Side-chain swaps in a nanobody designed against a Nocardia nova DUF397 protein

The target is a DUF397 domain-containing protein from Nocardia nova: MSDMQKVDVSVWFKSTFSDHGNACVEVRICDHEVLVRDSKYVGDVAAQPMIAVRASRWHEFLETVAGRGAGGKDGLPLIDYRNDGSVSLSAGTVTLTYTRPEWDAFRDGIEHNEFDSVPSAA

The starting binder is a nanobody of 117 residues: QVQLQESGGGLVQPGGSLRLSCAASGSGIDIFIVGWYRQAPGKQREPVAISISESYPEYAEPVKGRFTISRDNAQNKVYLQMNSLKPEDTAVYYCWLRERGRPEPSWGQGTQVTVSS

Predicted starting complex, target first:
């Protein structure tokens, strides 16, 4: 079986529960890490914020987003549920901020196993 | 801070090939994203190719099938193989690199590519 076919959905994908058009959590599965970005970003691609989660830690991250994990662990992005209803995801000095509907669509996708396919050989 | 230096530009006839190199130097480089931009005379700078982590590269439509970005992690080098060159590819080509966990890229000084009959 080819690693390409097993791990490589389209380049960037989002939850099927995202129907807001141009604003959502986007995910890209790579060999050793999973990338997260914001589809509403406009600007220079060299400056586009992206957060990487190690492939071996991806399931743990998804459980944290779903509310079933411990949260706040080293090596995983930090999730900040802000007073204005937005949600920020941070790693290092990189921050992505989503509206609550965008985040809820991401969580709904997690509950339907839309993001679980990470490379076993990574 | 990461320092970048491009090489391999020059004058080539239409239909020809060039291979651009970009050497990254610095202490403890944790390369996350690399790419190439170009700027043609009188035009705004535009993206050409991007390689995020170790995933498959992405290319601008005008260069798909003709250009290939690659990297050599052991030597901290990034390459752009340019085949079937056209006069429209004439530009200064800049490499850029972003380290993991950092929001800002480092940029090279650029290398001139001229495609002329």
């Amino acid at each position: 079986m080819s690693d390409m076919q097993k791990v490589d959905v389209s380049v960037w994908f989002k939850s099927t529960f995202s129907d807001h058009g141009n604003a959502c959590v986007e995910v890209r599965i790579c060999d050793h890490e999973v990338l997260v970005r914001d589809s509403k970003y406009v600007g220079d691609v060299a400056a586009q914020p992206m957060i990487a989660v190690r492939a071996s830690r991806w399931h743990e991250f998804l459980e944290t987003v779903a509310g079933r994990g411990a949260g706040g662990k080293d090596g995983l992005p930090l999730i900040d549920y802000r007073n204005d209803g937005s949600v920020s995801l941070s790693a290092g000095t990189v921050t992505l901020t989503y509206t609550r509907p965008e985040w809820d669509a991401f969580r709904d996708g997690i509950e339907h196993n839309e993001f679980d396919s990470v490379p076993s050989a990574a | 801070q990461v320092q970048l230096q491009e090489s391999g530009g020059g004058l080539v006839q239409p239909g020809g090939s060039l291979r651009l190199s970009c050497a990254a130097s610095g202490s403890g480089i944790d390369i996350f994203i690399v790419g190439w931009y170009r700027q043609a005379p009188g035009k705004q700078r535009e993206p050409v190719a991007i390689s995020i982590s170790e995933s498959y590269p992405e290319y601008a439509e005008p260069v798909k099938g003709r250009f290939t970005i690659s990297r050599d992690n052991a030597q901290n080098k990034v390459y752009l193989q340019m085949n079937s060159l056209k006069p429209e590819d004439t530009a200064v080509y800049y490499c850029w690199l972003r380290e993991r966990g950092r929001p800002e890229p480092s940029w090279g000084q650029g290398t001139q590519v001229t495609v002329s009959s």

The site on the target comprises a strand and loop region from Arg28 to Leu35, a stretch from Asp44 to Ala52 that includes a short helix, and the segment from Ala91 to Val94. Numbering runs sequentially along each chain and follows no antibody scheme. All structures and effects described here are predictions from a structural model, plausible but untested by experiment. Each variant is compared with its parent, the best design up to that point.

The first variant carries G101K in CDR3, where the binder's Gly101 makes backbone hydrogen bonds with target Thr93. The swap is predicted to weaken binding. The model cannot place the variant reliably, so contacts offer no explanation.

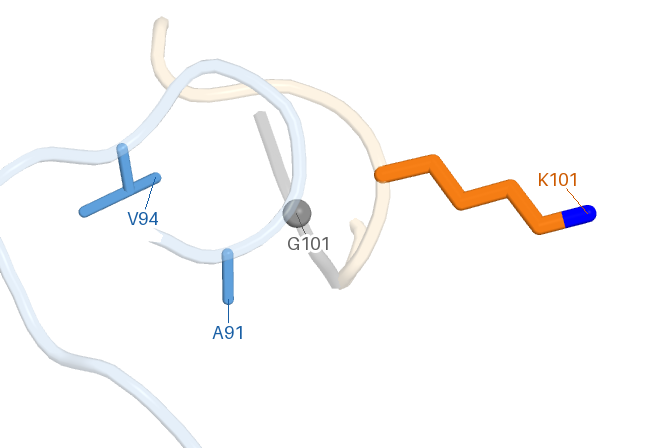
Close-up of G101K, overlaid on the parent's pose, with the old residue in gray, the new side chain in orange and target Ala91 and Val94 in blue. Dashes in these pictures mark polar contacts in a single prediction; the text goes by what most predictions agree on, which may be fewer bonds.

P103F replaces a CDR3 proline that rests against target Val94. Following this swap, the modelled complex is far less stable, and no dependable binding geometry emerges. A phenyl ring may be too bulky for the space beside Val94.

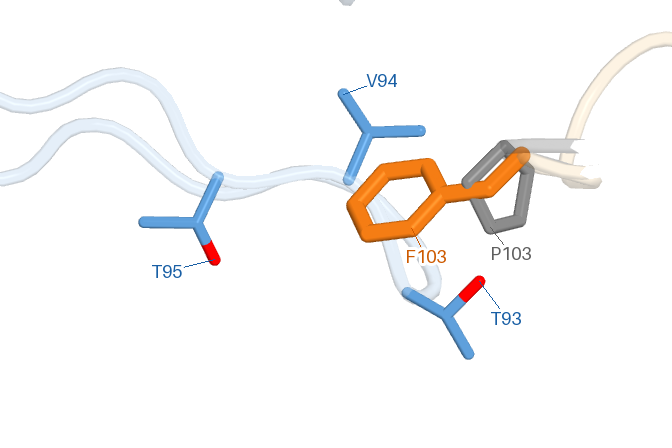
P103F, overlaid on the parent's pose, beside target Thr93, Val94 and Thr95.

F32L in CDR1 is paired with I52P in CDR2. Both original residues contact target Leu35 and Met50, and the phenylalanine also reaches target Ala52. Per the model, the pair probably lowers affinity sharply. The variant's placement is uncertain. Leucine may cover this hydrophobic patch less well, or proline may distort CDR2, but the effects cannot be separated.

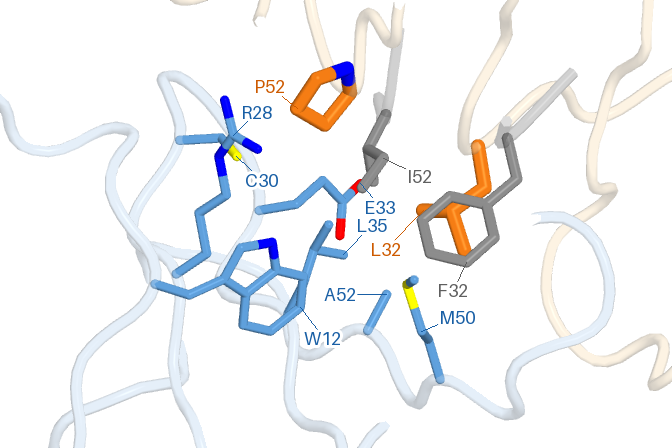
F32L and I52P with target residues including Leu35, Met50 and Ala52.

R100F replaces the CDR3 arginine that forms a salt bridge with target Glu33. The swap greatly weakens predicted binding and leaves no well-defined complex. The likely cost is the charge pair, which an aromatic ring cannot supply.

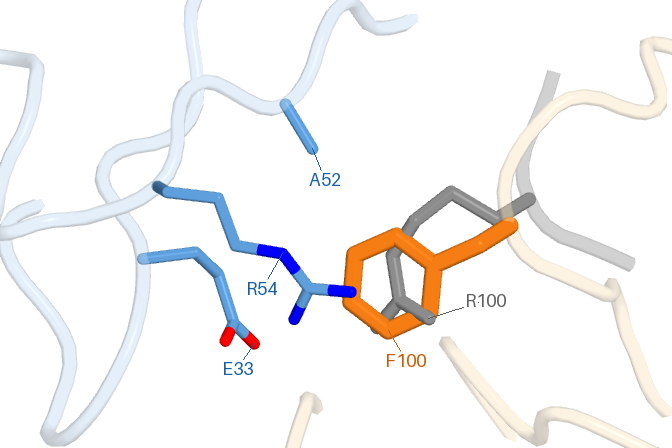
R100F near target Glu33, Ala52 and Arg54.

E58F and W96V change a CDR2 glutamate that pairs with target Arg28 and a CDR3 tryptophan that lies against target Ala46. With both swaps, the computed complex is much less stable. Its geometry is unresolved, and the lost salt bridge, the smaller surface offered to the helix, or both could be responsible.

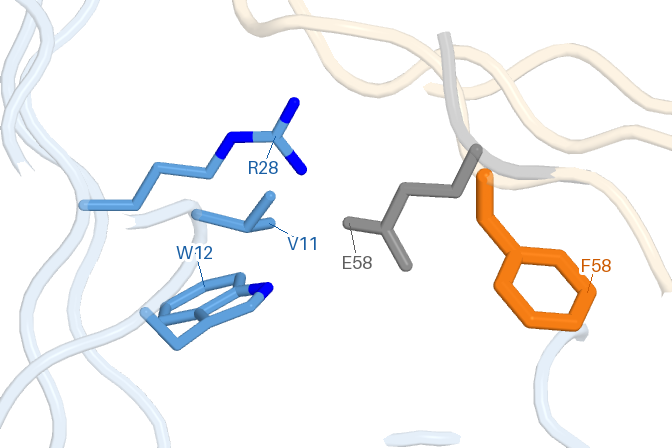
E58F, superimposed on the parent's pose, with target Val11, Trp12 and Arg28.

R100I puts a branched aliphatic side chain in place of the arginine paired with target Glu33. The model suggests that it lowers affinity, and gives no trustworthy arrangement of the chains. As with phenylalanine, a hydrophobic group seems a poor partner for the target's carboxylate.

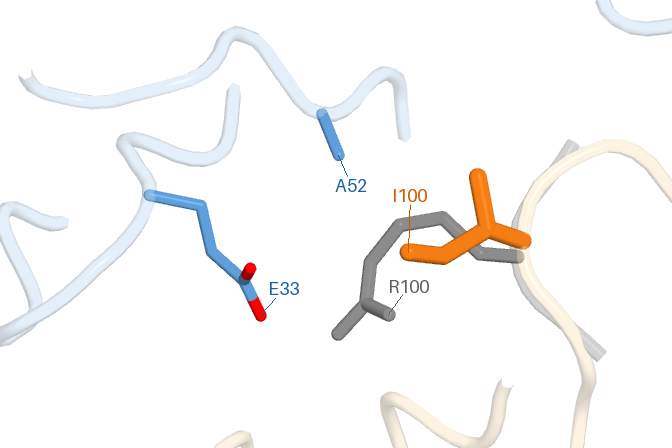
R100I beside target Glu33 and Ala52.

E58M changes only the binder glutamate that bridges to target Arg28. It is expected to weaken binding greatly. The variant cannot be positioned with confidence, but the result suggests that the negative charge matters in this parent, since methionine is similarly long and flexible but neutral.

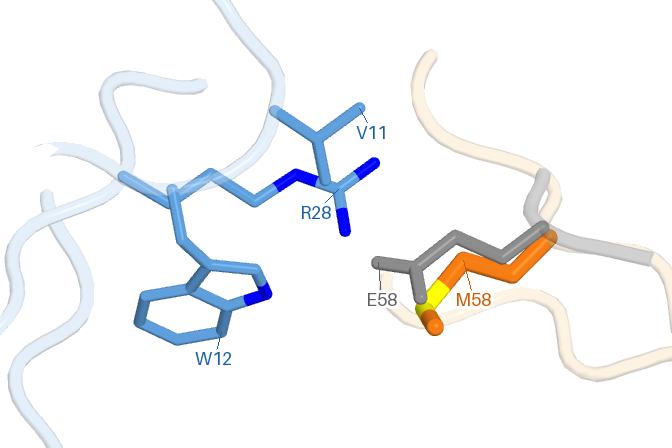
E58M, overlaid on the parent's pose, near target Val11, Trp12 and Arg28.

F32E and P103G replace the phenylalanine on target Leu35, Met50 and Ala52 and the proline on target Val94. Following these swaps, the predicted complex is less stable. Glu32 only grazes Met50 and Ala52, while Gly103 gives up the Val94 contact and makes a backbone hydrogen bond to target Thr93. Binder Tyr37, Pro47 and Tyr56 gain contacts with target Ala46, Val45 and Val9, respectively. These gains apparently fail to offset the hydrophobic packing lost at the two swapped positions.

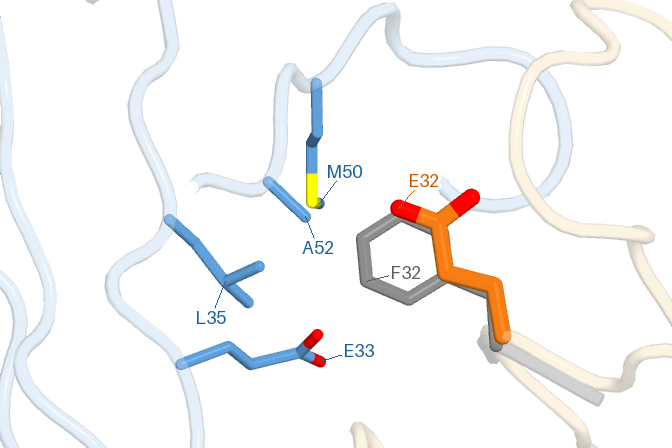
F32E with target Glu33, Leu35, Met50 and Ala52.

G101K is next combined with P103A, changing both the glycine bonded to target Thr93 and the proline against target Val94. Per the model, the pair probably boosts affinity substantially, and this variant becomes the parent. Lys101 keeps the backbone bonds to Thr93 and adds contact with target Ala91. Ala103 touches Thr93 and Val94 and forms its own backbone hydrogen bond to Thr93, while binder Tyr56 loses contact with target Asp8. Because G101K alone is unfavorable, the gain appears to depend on P103A, by itself or together with the lysine. Unlike proline, alanine has a backbone NH to donate, and its methyl group preserves some packing.

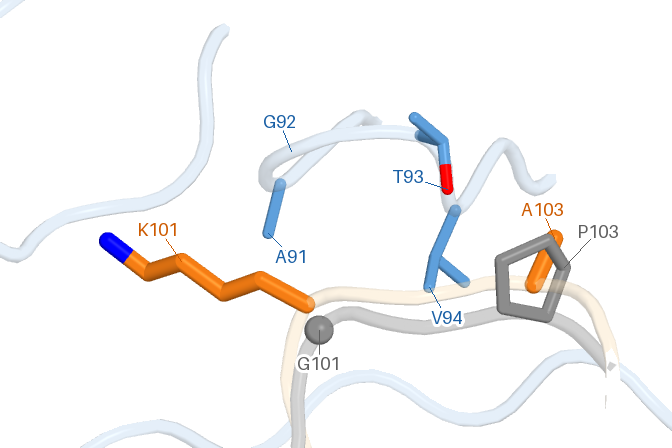
G101K and P103A alongside target Ala91, Gly92, Thr93 and Val94.

I33V and R98L alter a CDR1 isoleucine that lightly contacts target Met50 and a CDR3 arginine that hydrogen bonds to the backbone of target Ala46 and Gln48. Together they are predicted to weaken binding severely, with no reliable docking. Leucine cannot make the arginine's side-chain hydrogen bonds, a plausible cause, although the shorter Val33 may contribute.

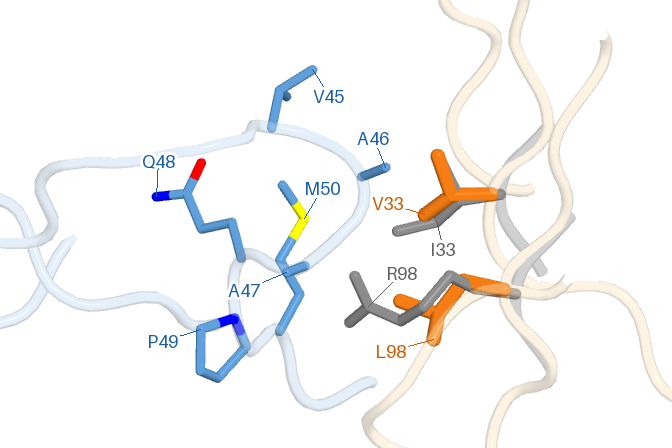
R98L and I33V, superimposed on the parent's pose, with target Val45 through Met50.

S55T adds a methyl group to a CDR2 serine that only brushes target Arg28 and Cys30. After this swap, the modelled complex is more stable, and Thr55 is carried forward. The threonine sits against Arg28. Neighboring binder Glu54 gains contact with Cys30 and a hydrogen bond to the backbone of target Asp31, despite lying near that residue's negative charge, while binder Ser53 loses its packing against target Glu33. The branched side chain may fill a small gap and help seat CDR2.

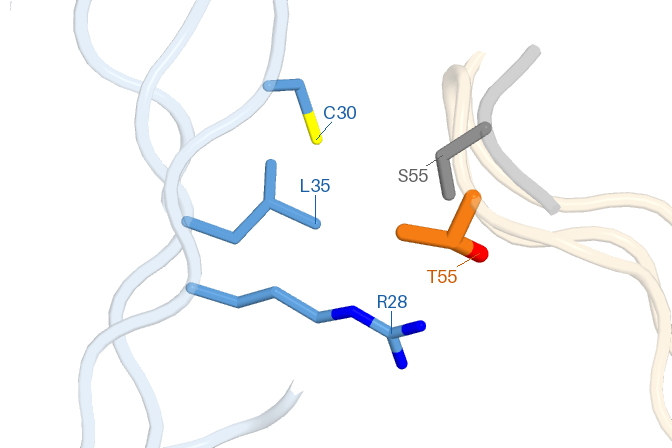
S55T near target Arg28, Cys30 and Leu35.

R102I replaces a CDR3 arginine that has only marginal contact with target Thr93 and Val94. According to the model, it probably lowers affinity a great deal. Ile102 hardly reaches Thr93. Binder Tyr37 gains hydrogen bonds to the backbone of target Val45 and Ala46, but binder Glu54 loses its contact with target Cys30 and its bonds to the backbone of Asp31 and His32. Local contacts do not explain so large an effect, which may be indirect.

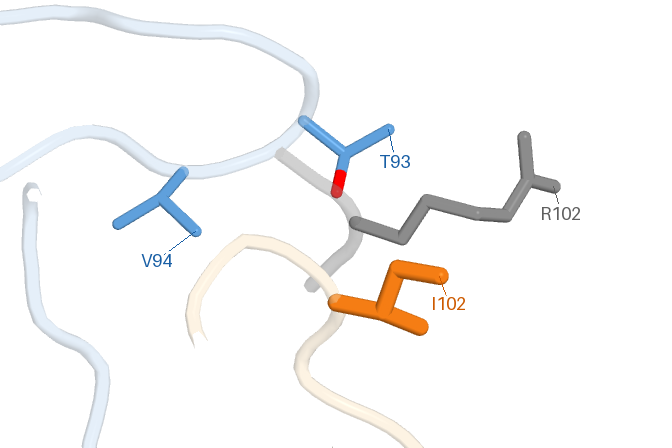
R102I beside target Thr93 and Val94.

S53K and R100S change two partners of target Glu33: the CDR2 serine that hydrogen bonds to it while touching target Leu35, and the arginine that pairs with its charge. The swaps strongly weaken computed binding, and no clear binding mode remains. A lysine at position 53 apparently does not make up for removing both original interactions.

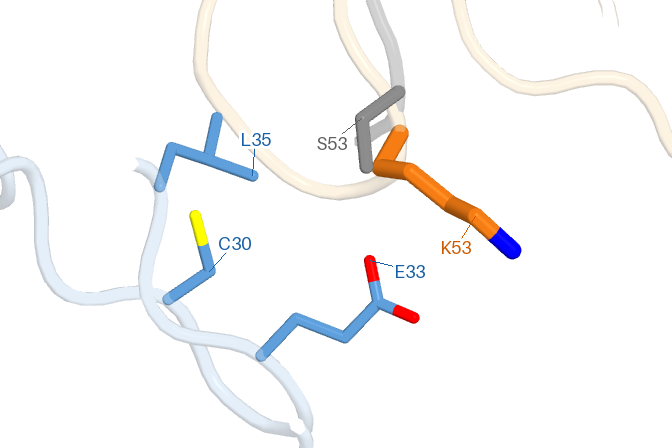
S53K with target Cys30, Glu33 and Leu35.

E54W and W96G replace the CDR2 glutamate that lies along target Cys30, Asp31 and His32, hydrogen bonding to the latter two, and the tryptophan on target Ala46. Following these swaps, the complex is expected to be far less stable. Its structure is uncertain. Either the loss of the glutamate's hydrogen bonds or a cavity left by glycine could account for the decline.

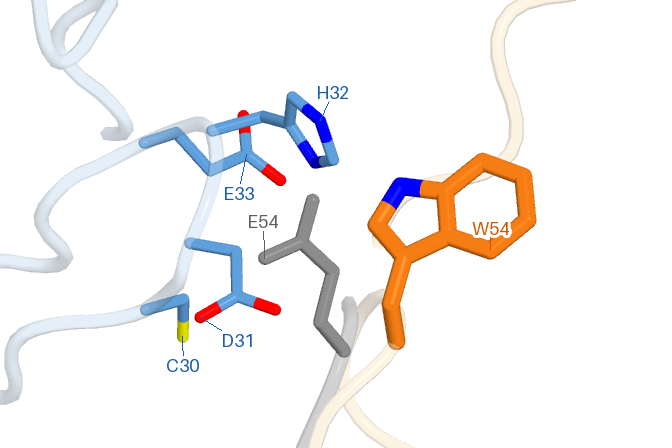
E54W, overlaid on the parent's pose, near target Cys30, Asp31, His32 and Glu33.

S53D and A103V alter the serine at target Glu33 and Leu35 and the alanine at target Thr93 and Val94. Per the model, they probably lower affinity markedly. The binder shifts, and Asp53 now forms a salt bridge with target Arg28 and touches Cys30. Val103 retains the backbone bond to Thr93 but not the packing. New contacts arise with target Val7, Arg28 and Gly92, while binder Glu54 loses its hold on Cys30 and Asp31. Repulsion between Asp53 and target Glu33, or crowding by the valine, may drive the shift.

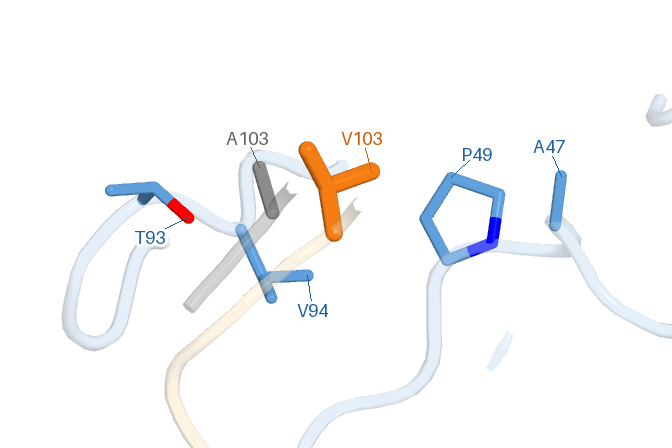
A103V with target Ala47, Pro49, Thr93 and Val94.

Y56T and K101L replace a CDR2 tyrosine that skims target Arg28 and the lysine that contacts target Ala91 and bonds to Thr93 through its backbone. The pair is predicted to strengthen binding, and both swaps are kept. Thr56 remains peripheral, whereas Leu101 preserves the lysine's interactions and extends its packing to target Gly92. A nonpolar side chain may suit this small, uncharged surface, although neither swap is tested alone.

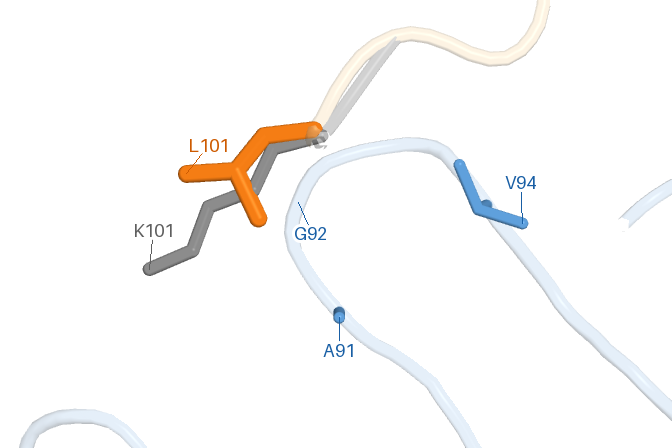
K101L beside target Ala91, Gly92 and Val94.

R100N puts a shorter, neutral amide in place of the arginine bridging to target Glu33. With this swap, the computed complex is less stable. Asn100 makes only glancing contact with target Ala52, binder Leu101 loses contact with target Gly92, and binder Glu54 now lies close to the like charge of Glu33. Polarity alone seems insufficient without the reach and positive charge of arginine.

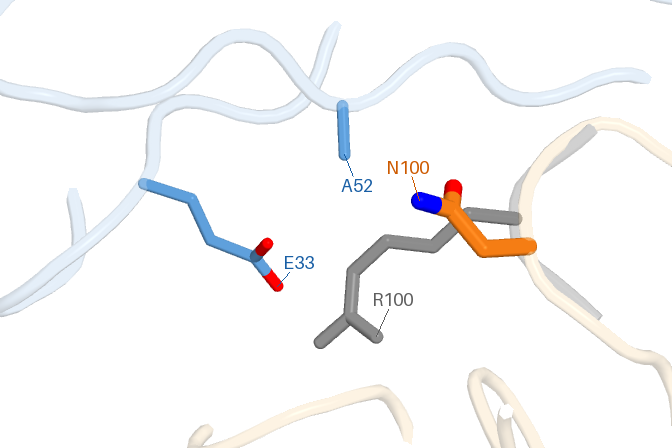
R100N near target Glu33 and Ala52.

The best design overall carries S55T, Y56T, G101L and P103A relative to the start. Its interface is modelled with confidence, and its predicted binding is far stronger than that of the starting nanobody. Its sequence is: QVQLQESGGGLVQPGGSLRLSCAASGSGIDIFIVGWYRQAPGKQREPVAISISETTPEYAEPVKGRFTISRDNAQNKVYLQMNSLKPEDTAVYYCWLRERLRAEPSWGQGTQVTVSS

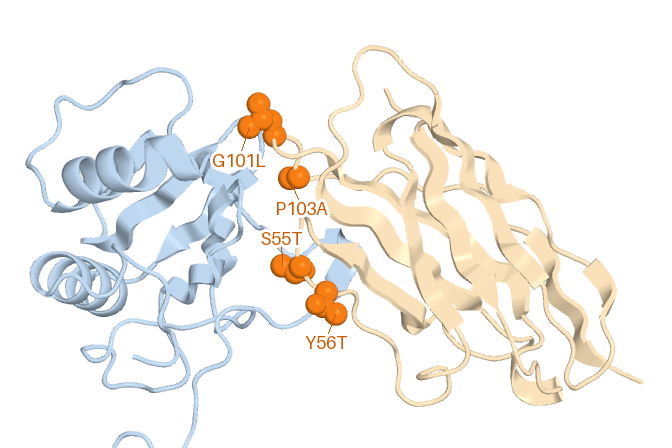
The whole final complex, with the target in pale blue, the binder in pale orange and the side chains that differ from the start as orange spheres.

The predictions favor a binder whose CDR3 backbone hydrogen bonds to target Thr93, with a small alanine at position 103 and, in that setting, a leucine at 101 lying over target Ala91 and Gly92. They favor arginine at 100 and serine at 53 as partners for target Glu33, threonine at 55 against target Arg28, and a hydrogen-bonding glutamate at 54 along target Cys30 to His32. The best design also keeps hydrophobic Phe32, Ile33 and Ile52 around target Met50, aromatic Tyr37, Trp96 and Trp107 against target Ala46, and Arg98 bonded to the nearby target backbone, although none of these is varied alone.

The predictions disfavor neutral replacements for binder Arg100, a bulky ring at 103 and, on the evidence of paired swaps, a charge at 32 or 53. They also argue against hydrophobic replacements for binder Glu58 and Arg102, even though neither is a prominent contact in the final complex.